The target was a DUF4404 domain-containing protein from a Chthoniobacterales bacterium.

Target sequence: MRSIRRTEARSPTTMIEDRIEVIESTLVQAQNIPGDRKAELLKLVAELRSEVRKLAETHRDEASSIASFAEVSAHEVSRSQKNTQLAETALHGLHLSVQGLEESHPVIVGIVNRFATALSNMGL

Starting nanobody, numbered sequentially: EVQLVESGGGVVQPGGSLRLSCVASRIITDDDFMAWYRQTPGNQRDWLATIVSRDINLYADSVKGRFTVSRDNAKNTVYLQMNSLRPEDTALYYCRDTDYDYWGQGTLVTVSS

In silico complex, binder last:
């Protein structure tokens, strides 16, 4: 009698996409970031989404780490009551998340480094 | 090479409305960031609004609630709807393609009584 509708199980790639979406909404809603800086950050998020999606096809763990540290970094940098130590730790983790990819994936390394720098300039 | 052509500027009374258009020579998709700026003589270009890759739009505080950006991807066109215009909105208005850092030639808006 009752129809059972099964929600499709989330793939690891869908979880990574969900984290990128959270980064975007966090930055859009942040009250402490001037609008033109938000536009620059959101452009970097769009580039990050594209490159993380590609990386996840062959380097899923690395892509997941990049997405996770980027999410925490965006959160800690954009909160109104900052915790400087957490923000610095998150940004350090984001930097470490692309270590070892410099030669094989220079584009995502460059995007992550620019994103981390842009966030650091907002929250410190 | 990208070309951007703004149009729709003109003379309008305070409290009036104008809609600016920016036609791009390339295909515009939801992933493209397009922005509007304005400039008065002797000053830097001021950022007004950015269309983010989805229906997310950002506005400068000075125009929030009065200006609205939109796009029509089928026409490769972005718009700036300007309402409740004030004399201080008098400026040369530019469209910018942030992915390629191209600017249009500008369209002049004059708000005067």
């Amino acid at each position: 009698m009752r129809s059972i509708r099964r929600t499709e199980a989330r793939s690891p790639t869908t979880m990574i996409e969900d984290r990128i979406e959270v980064i975007e909404s966090t930055l859009v809603q942040a009250q402490n970031i001037p609008g033109d800086r938000k536009a620059e950050l959101l452009k970097l998020v769009a580039e990050l989404r594209s490159e993380v999606r590609k990386l996840a096809e062959t380097h899923r763990d690395e892509a997941s780490s990049i997405a996770s540290f980027a999410e925490v970094s965006a959160h800690e940098v954009s909160r109104s009551q900052k915790n400087t130590q957490l923000a610095e730790t998150a940004l350090h983790g984001l930097h470490l998340s692309v270590q070892g990819l410099e030669e094989s994936h220079p584009v995502i390394v460059g995007i992550v480094n620019r994103f981390a720098t842009a966030l650091s300039n907002m929250g410190l | 090479e990208v070309q951007l052509v703004e149009s729709g500027g003109g003379v309008v009374q305070p409290g009036g409305s104008l809609r600016l258009s920016c036609v791009a020579s390339r295909i515009i998709t939801d992933d493209d960031f397009m922005a509007w700026y304005r400039q008065t003589p002797g000053n830097q270009r001021d950022w007004l609004a950015t269309i983010v890759s989805r229906d997310i739009n950002l506005y400068a505080d000075s125009v929030k609630g009065r200006f609205t950006v939109s796009r029509d991807n089928a026409k490769n066109t972005v718009y700036l709807q300007m309402n409740s215009l004030r004399p201080e909105d008098t400026a040369l208005y530019y469209c910018r393609d942030t992915d390629y850092d191209y600017w249009g030639q500008g369209t002049l808006v004059t708000v005067s009584s």

Every structure and binding outcome here was computed rather than measured.

The first candidate was M34L+T98M+Y100G, in the binder's CDR1 and CDR3. The starting design had no reliable pose, so the old residues had no assignable contacts. With these substitutions in place, the binder was predicted to bind worse. It too lacked a dependable pose, leaving no contacts to explain why.

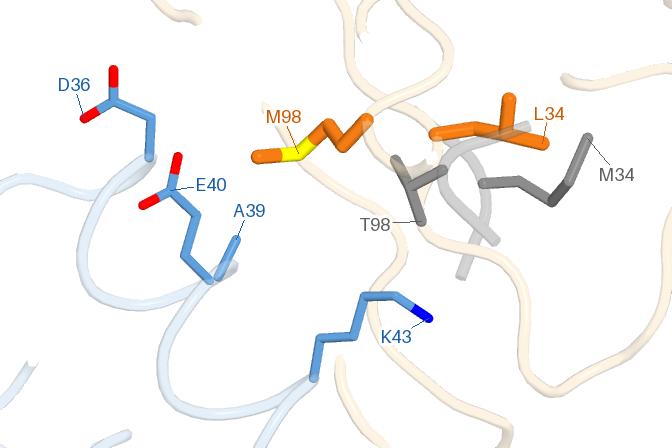
T98M and M34L near target D36, A39, E40 and K43, with old side chains gray, new ones orange and target residues blue. Throughout, dashed lines are the polar contacts of just the one model drawn; only those that persist from model to model count as bonds in the text.

The starting design remained the reference for S53T+I56L+T98M, in CDR2 and CDR3. Introducing these raised predicted binding, and the candidate became the reference. A defined pose emerged: binder L56 lay against target L42, M98 against target E40, and T53 grazed target A46. Leucine against leucine probably offered useful hydrophobic packing, though no substitution was tested alone.

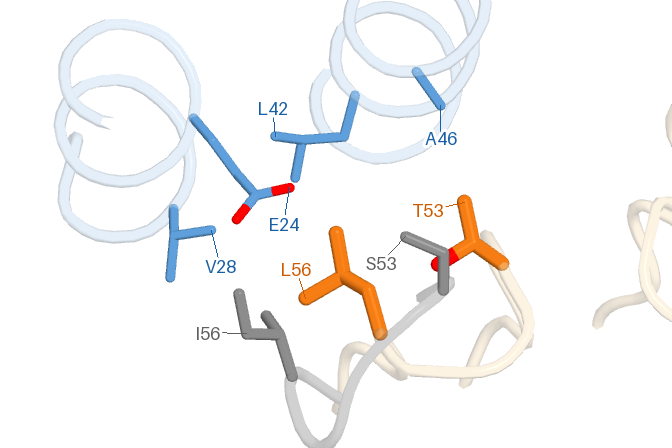
I56L and S53T with target E24, V28, L42 and A46.

M34L+N57Y changed CDR1 and CDR2 residues that had no steady hold on the target. The variant was a stronger predicted binder and became the reference. Neither new side chain engaged the target, but binder M98 now also reached target D36. The benefit may have come indirectly, through how the loops sat.

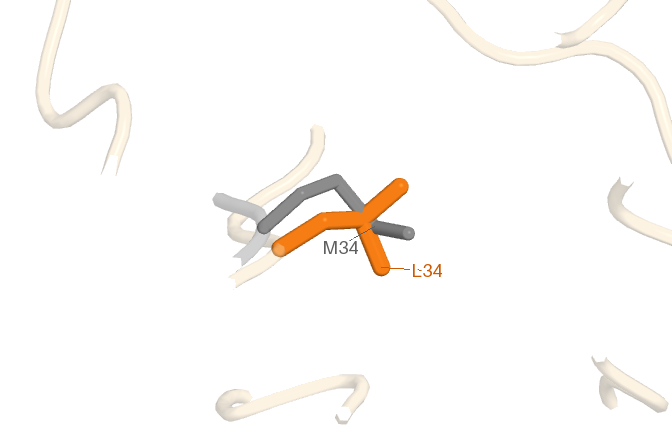
M34L, with no target residue close enough to draw.

D32Y+M98H replaced a CDR1 aspartate that brushed target K43 and the methionine lying against target D36 and E40. The pair reduced predicted affinity. Binder Y32 made no lasting contact, and H98 kept only E40. Losing a negative charge near the lysine could have mattered, as could exchanging a flexible chain for a ring.

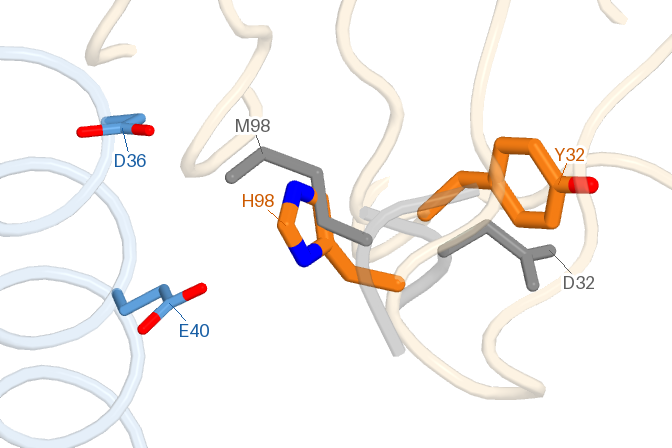
M98H and D32Y with target D36 and E40.

In CDR2, D55H+L58V altered an aspartate with no stable contact and a leucine resting on target K38, A39 and L42. Once these were made, the modelled interaction was severely undermined. No reliable pose remained. Valine may have been too short to cover that patch, although the histidine could also have contributed.

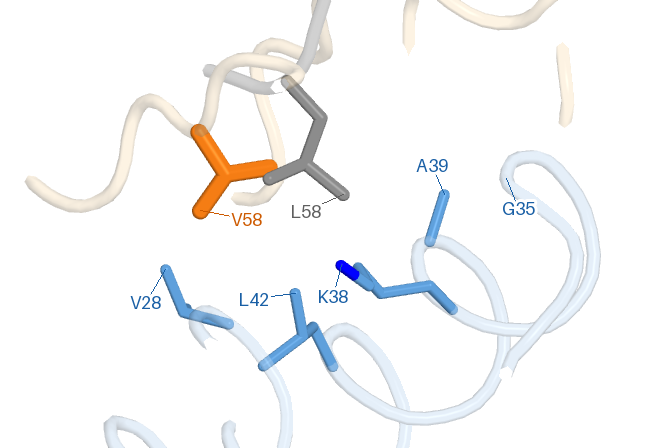
L58V with target V28, G35, K38, A39 and L42.

T50V+M98K changed the CDR2 threonine on target A39 and the methionine on target D36 and E40. With both in place, the binder was expected to bind worse. Binder V50 still met A39, and K98 formed salt bridges to both acids. The contacts did not explain the decline, but exposed salt bridges often barely repay the cost of shedding water.

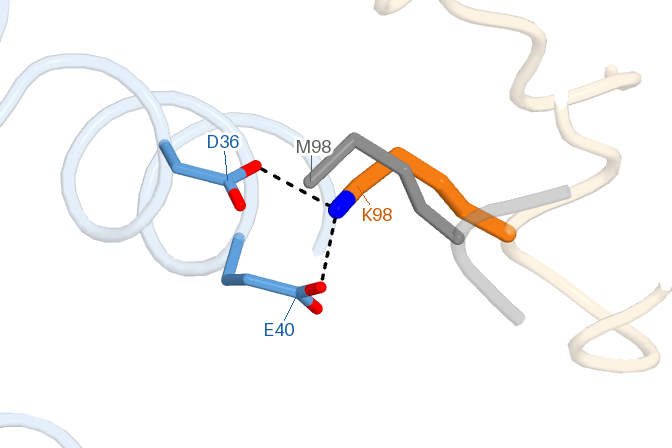
M98K with target D36 and E40.

D30K+D32Y+L56N removed two CDR1 aspartates at the fringe of target K43, and the leucine that by then touched target E24 as well as L42. Introducing them sharply lowered predicted binding. The pose became uncertain. A lysine near K43 might have been repelled, and asparagine would be a poor partner for the target's leucine.

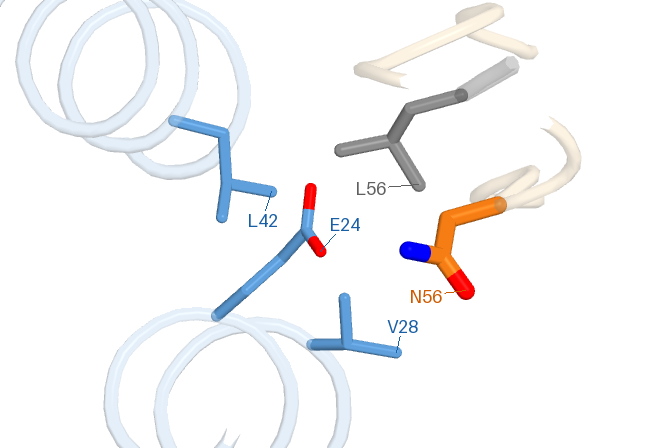
L56N with target E24, V28 and L42.

D30F+F33V+V52T took away the light touch of binder D30 on target K43. It also changed F33 in CDR1, which covered target A39, E40 and K43, and V52 in CDR2, which met target A39, L42 and K43. The variant was a much weaker predicted binder, without a trustworthy pose. Shrinking one side chain and making the other polar probably eroded the nonpolar cover around A39.

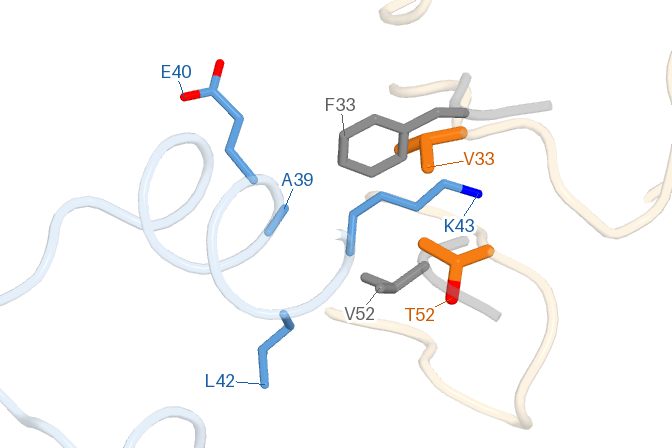
F33V and V52T, laid onto the earlier design's pose, with target A39, E40, L42 and K43.

F33K+D55N+L56Y replaced the same phenylalanine, the noncontacting D55, and the leucine on target E24 and L42. The substitutions greatly reduced predicted affinity. The binder could no longer be placed reliably. Lysine lacked the ring's broad face and would bring positive charge beside target K43, while tyrosine may have been too bulky at binder position 56.

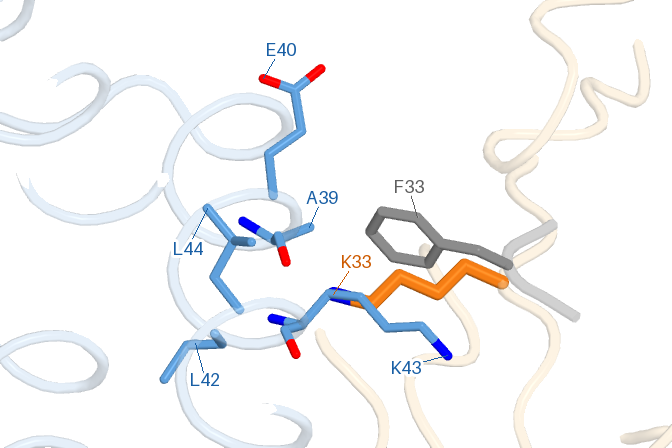
F33K, laid onto the earlier design's pose, with target A39, E40, L42, K43 and L44.

T50P+D55T changed the threonine on target A39 and, again, the aspartate without a steady partner. Once they were made, the predicted interaction was badly weakened. No convincing pose survived. Proline may have distorted the strand leading into CDR2, or binder D55 may have helped shape the loop's turn.

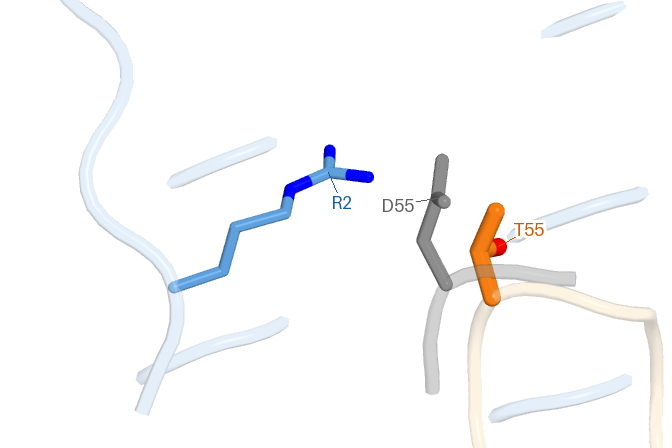
D55T, laid onto the earlier design's pose, with target R2.

D30Q+V52N altered the aspartate skimming target K43 and the valine set among target A39, L42 and K43. With this pair in place, the binder was predicted to bind far worse. Its placement was again uncertain. Like the earlier threonine, asparagine put a polar group into a largely nonpolar spot, a plausible cause, though both candidates also lost binder D30.

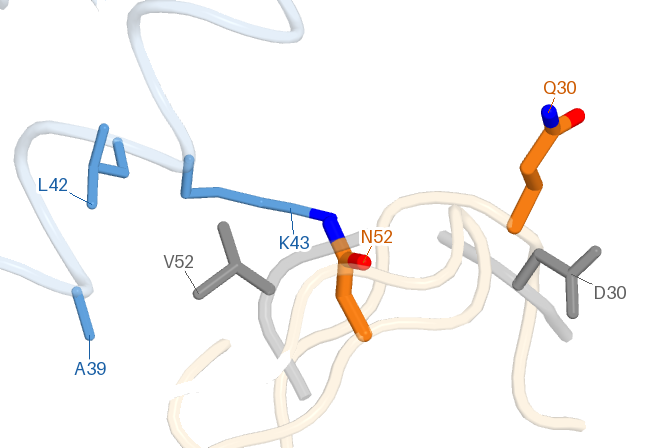
V52N and D30Q, laid onto the earlier design's pose, with target A39, L42 and K43.

T53N+M98Q changed the threonine grazing target A46 and the methionine on target D36 and E40. Introducing them lowered predicted binding steeply. Binder N53 still grazed A46, but Q98 held neither acid, and the hydrogen bond from binder framework residue Y37 to target D36 disappeared. Glutamine, though similar in length, may have preferred water to the surface methionine had covered.

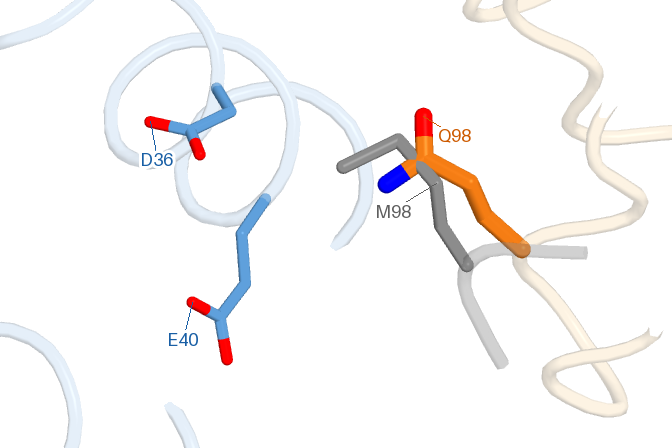
M98Q with target D36 and E40.

L58I+M98E replaced the leucine on target K38, A39 and L42, along with that same methionine. The variant was a far weaker predicted binder. It had no dependable pose. Glutamate was probably repelled by target D36 and E40, and isoleucine, branching nearer the backbone, may have fitted less well than leucine.

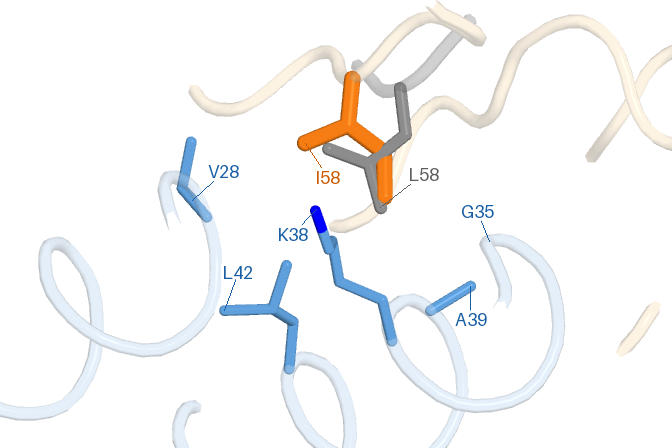
L58I with target V28, G35, K38, A39 and L42.

D32N+L58Q changed the aspartate at the edge of target K43 and the leucine spanning target K38, A39 and L42. These substitutions cut predicted affinity heavily. Binder N32 had no steady contact, Q58 retained only L42, and M98 lost target D36. With the valine and isoleucine candidates, this suggested that the patch suited both leucine's shape and its hydrophobicity.

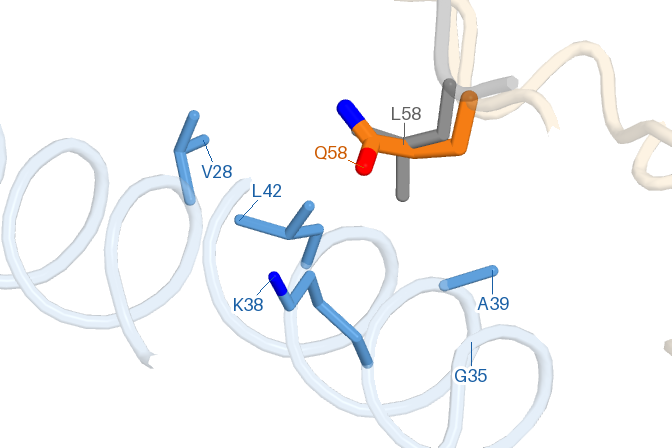
L58Q with target V28, G35, K38, A39 and L42.

D31T+T50N altered a CDR1 residue with a backbone hydrogen bond to target K43, and the threonine on target A39. Once both were made, the modelled interaction was strengthened, and this candidate became the reference. Binder T31 kept the hydrogen bond, which needed no particular side chain, and N50 still lay against A39. These unchanged contacts did not explain the gain or show which substitution supplied it.

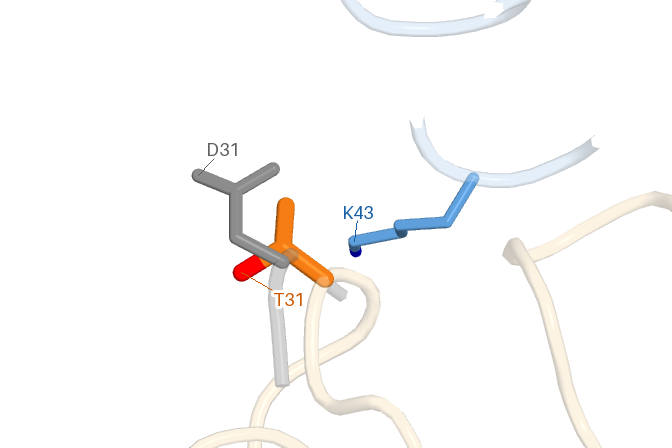
D31T with target K43.

F33N+L58V+R96S changed the phenylalanine over target A39, E40 and K43, the leucine on target K38, A39 and L42, and a CDR3 arginine just reaching target D36. With these in place, the binder was expected to bind much worse. The pose was no longer credible, probably because two substantial hydrophobic side chains had been cut back together.

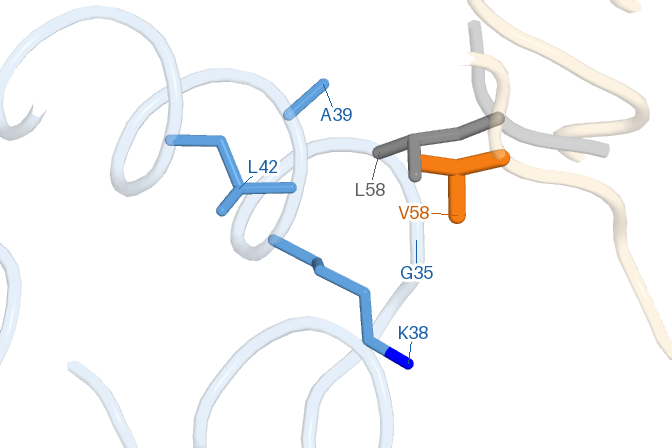
L58V with target G35, K38, A39 and L42.

T53Y+R96H replaced residues in only light contact with target A46 and D36, respectively. Introducing them markedly lowered predicted binding. No reliable pose was left. Tyrosine may have crowded the target helix, and histidine would have given up most of the positive charge near D36.

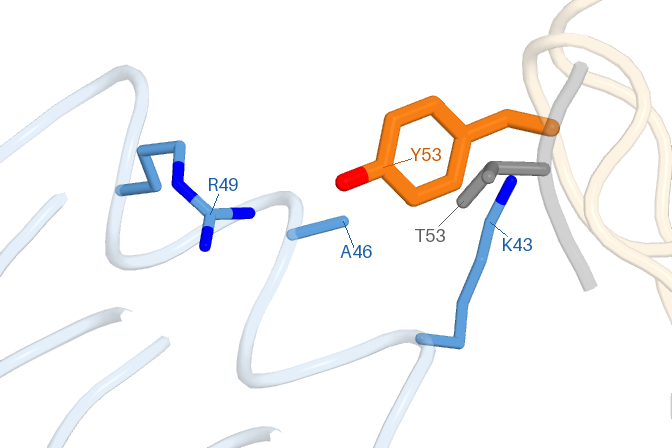
T53Y, laid onto the earlier design's pose, with target K43, A46 and R49.

The best design overall was therefore the D31T+T50N candidate, carrying D31T+M34L+T50N+S53T+I56L+N57Y+T98M relative to the start. It had a confidently modelled interface and was predicted to bind far better than the starting nanobody.

Final sequence: EVQLVESGGGVVQPGGSLRLSCVASRIITDTDFLAWYRQTPGNQRDWLANIVTRDLYLYADSVKGRFTVSRDNAKNTVYLQMNSLRPEDTALYYCRDMDYDYWGQGTLVTVSS

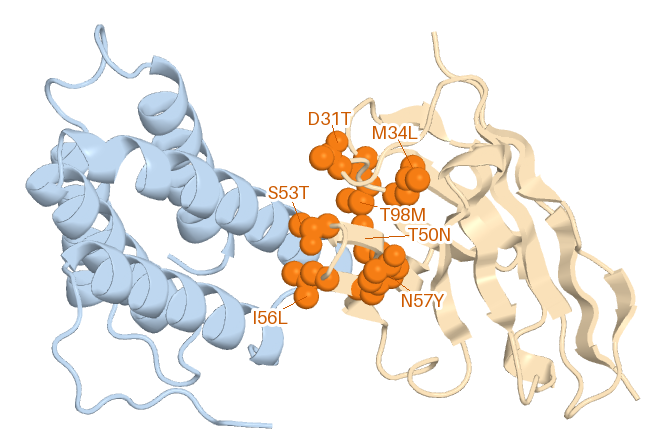
The final complex, with the target pale blue, the binder pale orange and side chains that differ from the start as orange spheres.

The predictions favored a binder that covered the target's helical face around A39 and L42 with well-fitted hydrophobic side chains: an aromatic ring at binder position 33, valine at 52, and leucines at 56 and 58. Toward the acidic end, binder M98 rested on target E40, while framework W47 lay on target G35 and D36 and Y37 hydrogen-bonded to D36. Binder T31 held target K43 through a backbone hydrogen bond, and the modestly sized N50 sat against target A39.

Because substitutions always came in groups, the preferences at single positions remain inferences. The predictions argued against smaller, polar or differently branched side chains at binder positions 33, 52, 56 and 58, proline at 50, and a bulky ring at 53 or 56. They favored methionine at 98 over the polar and charged replacements tried, even one that formed salt bridges. They also gave reason to keep binder D30, D32, D55 and R96, since every candidate that changed one fared worse, despite their slight or absent contacts.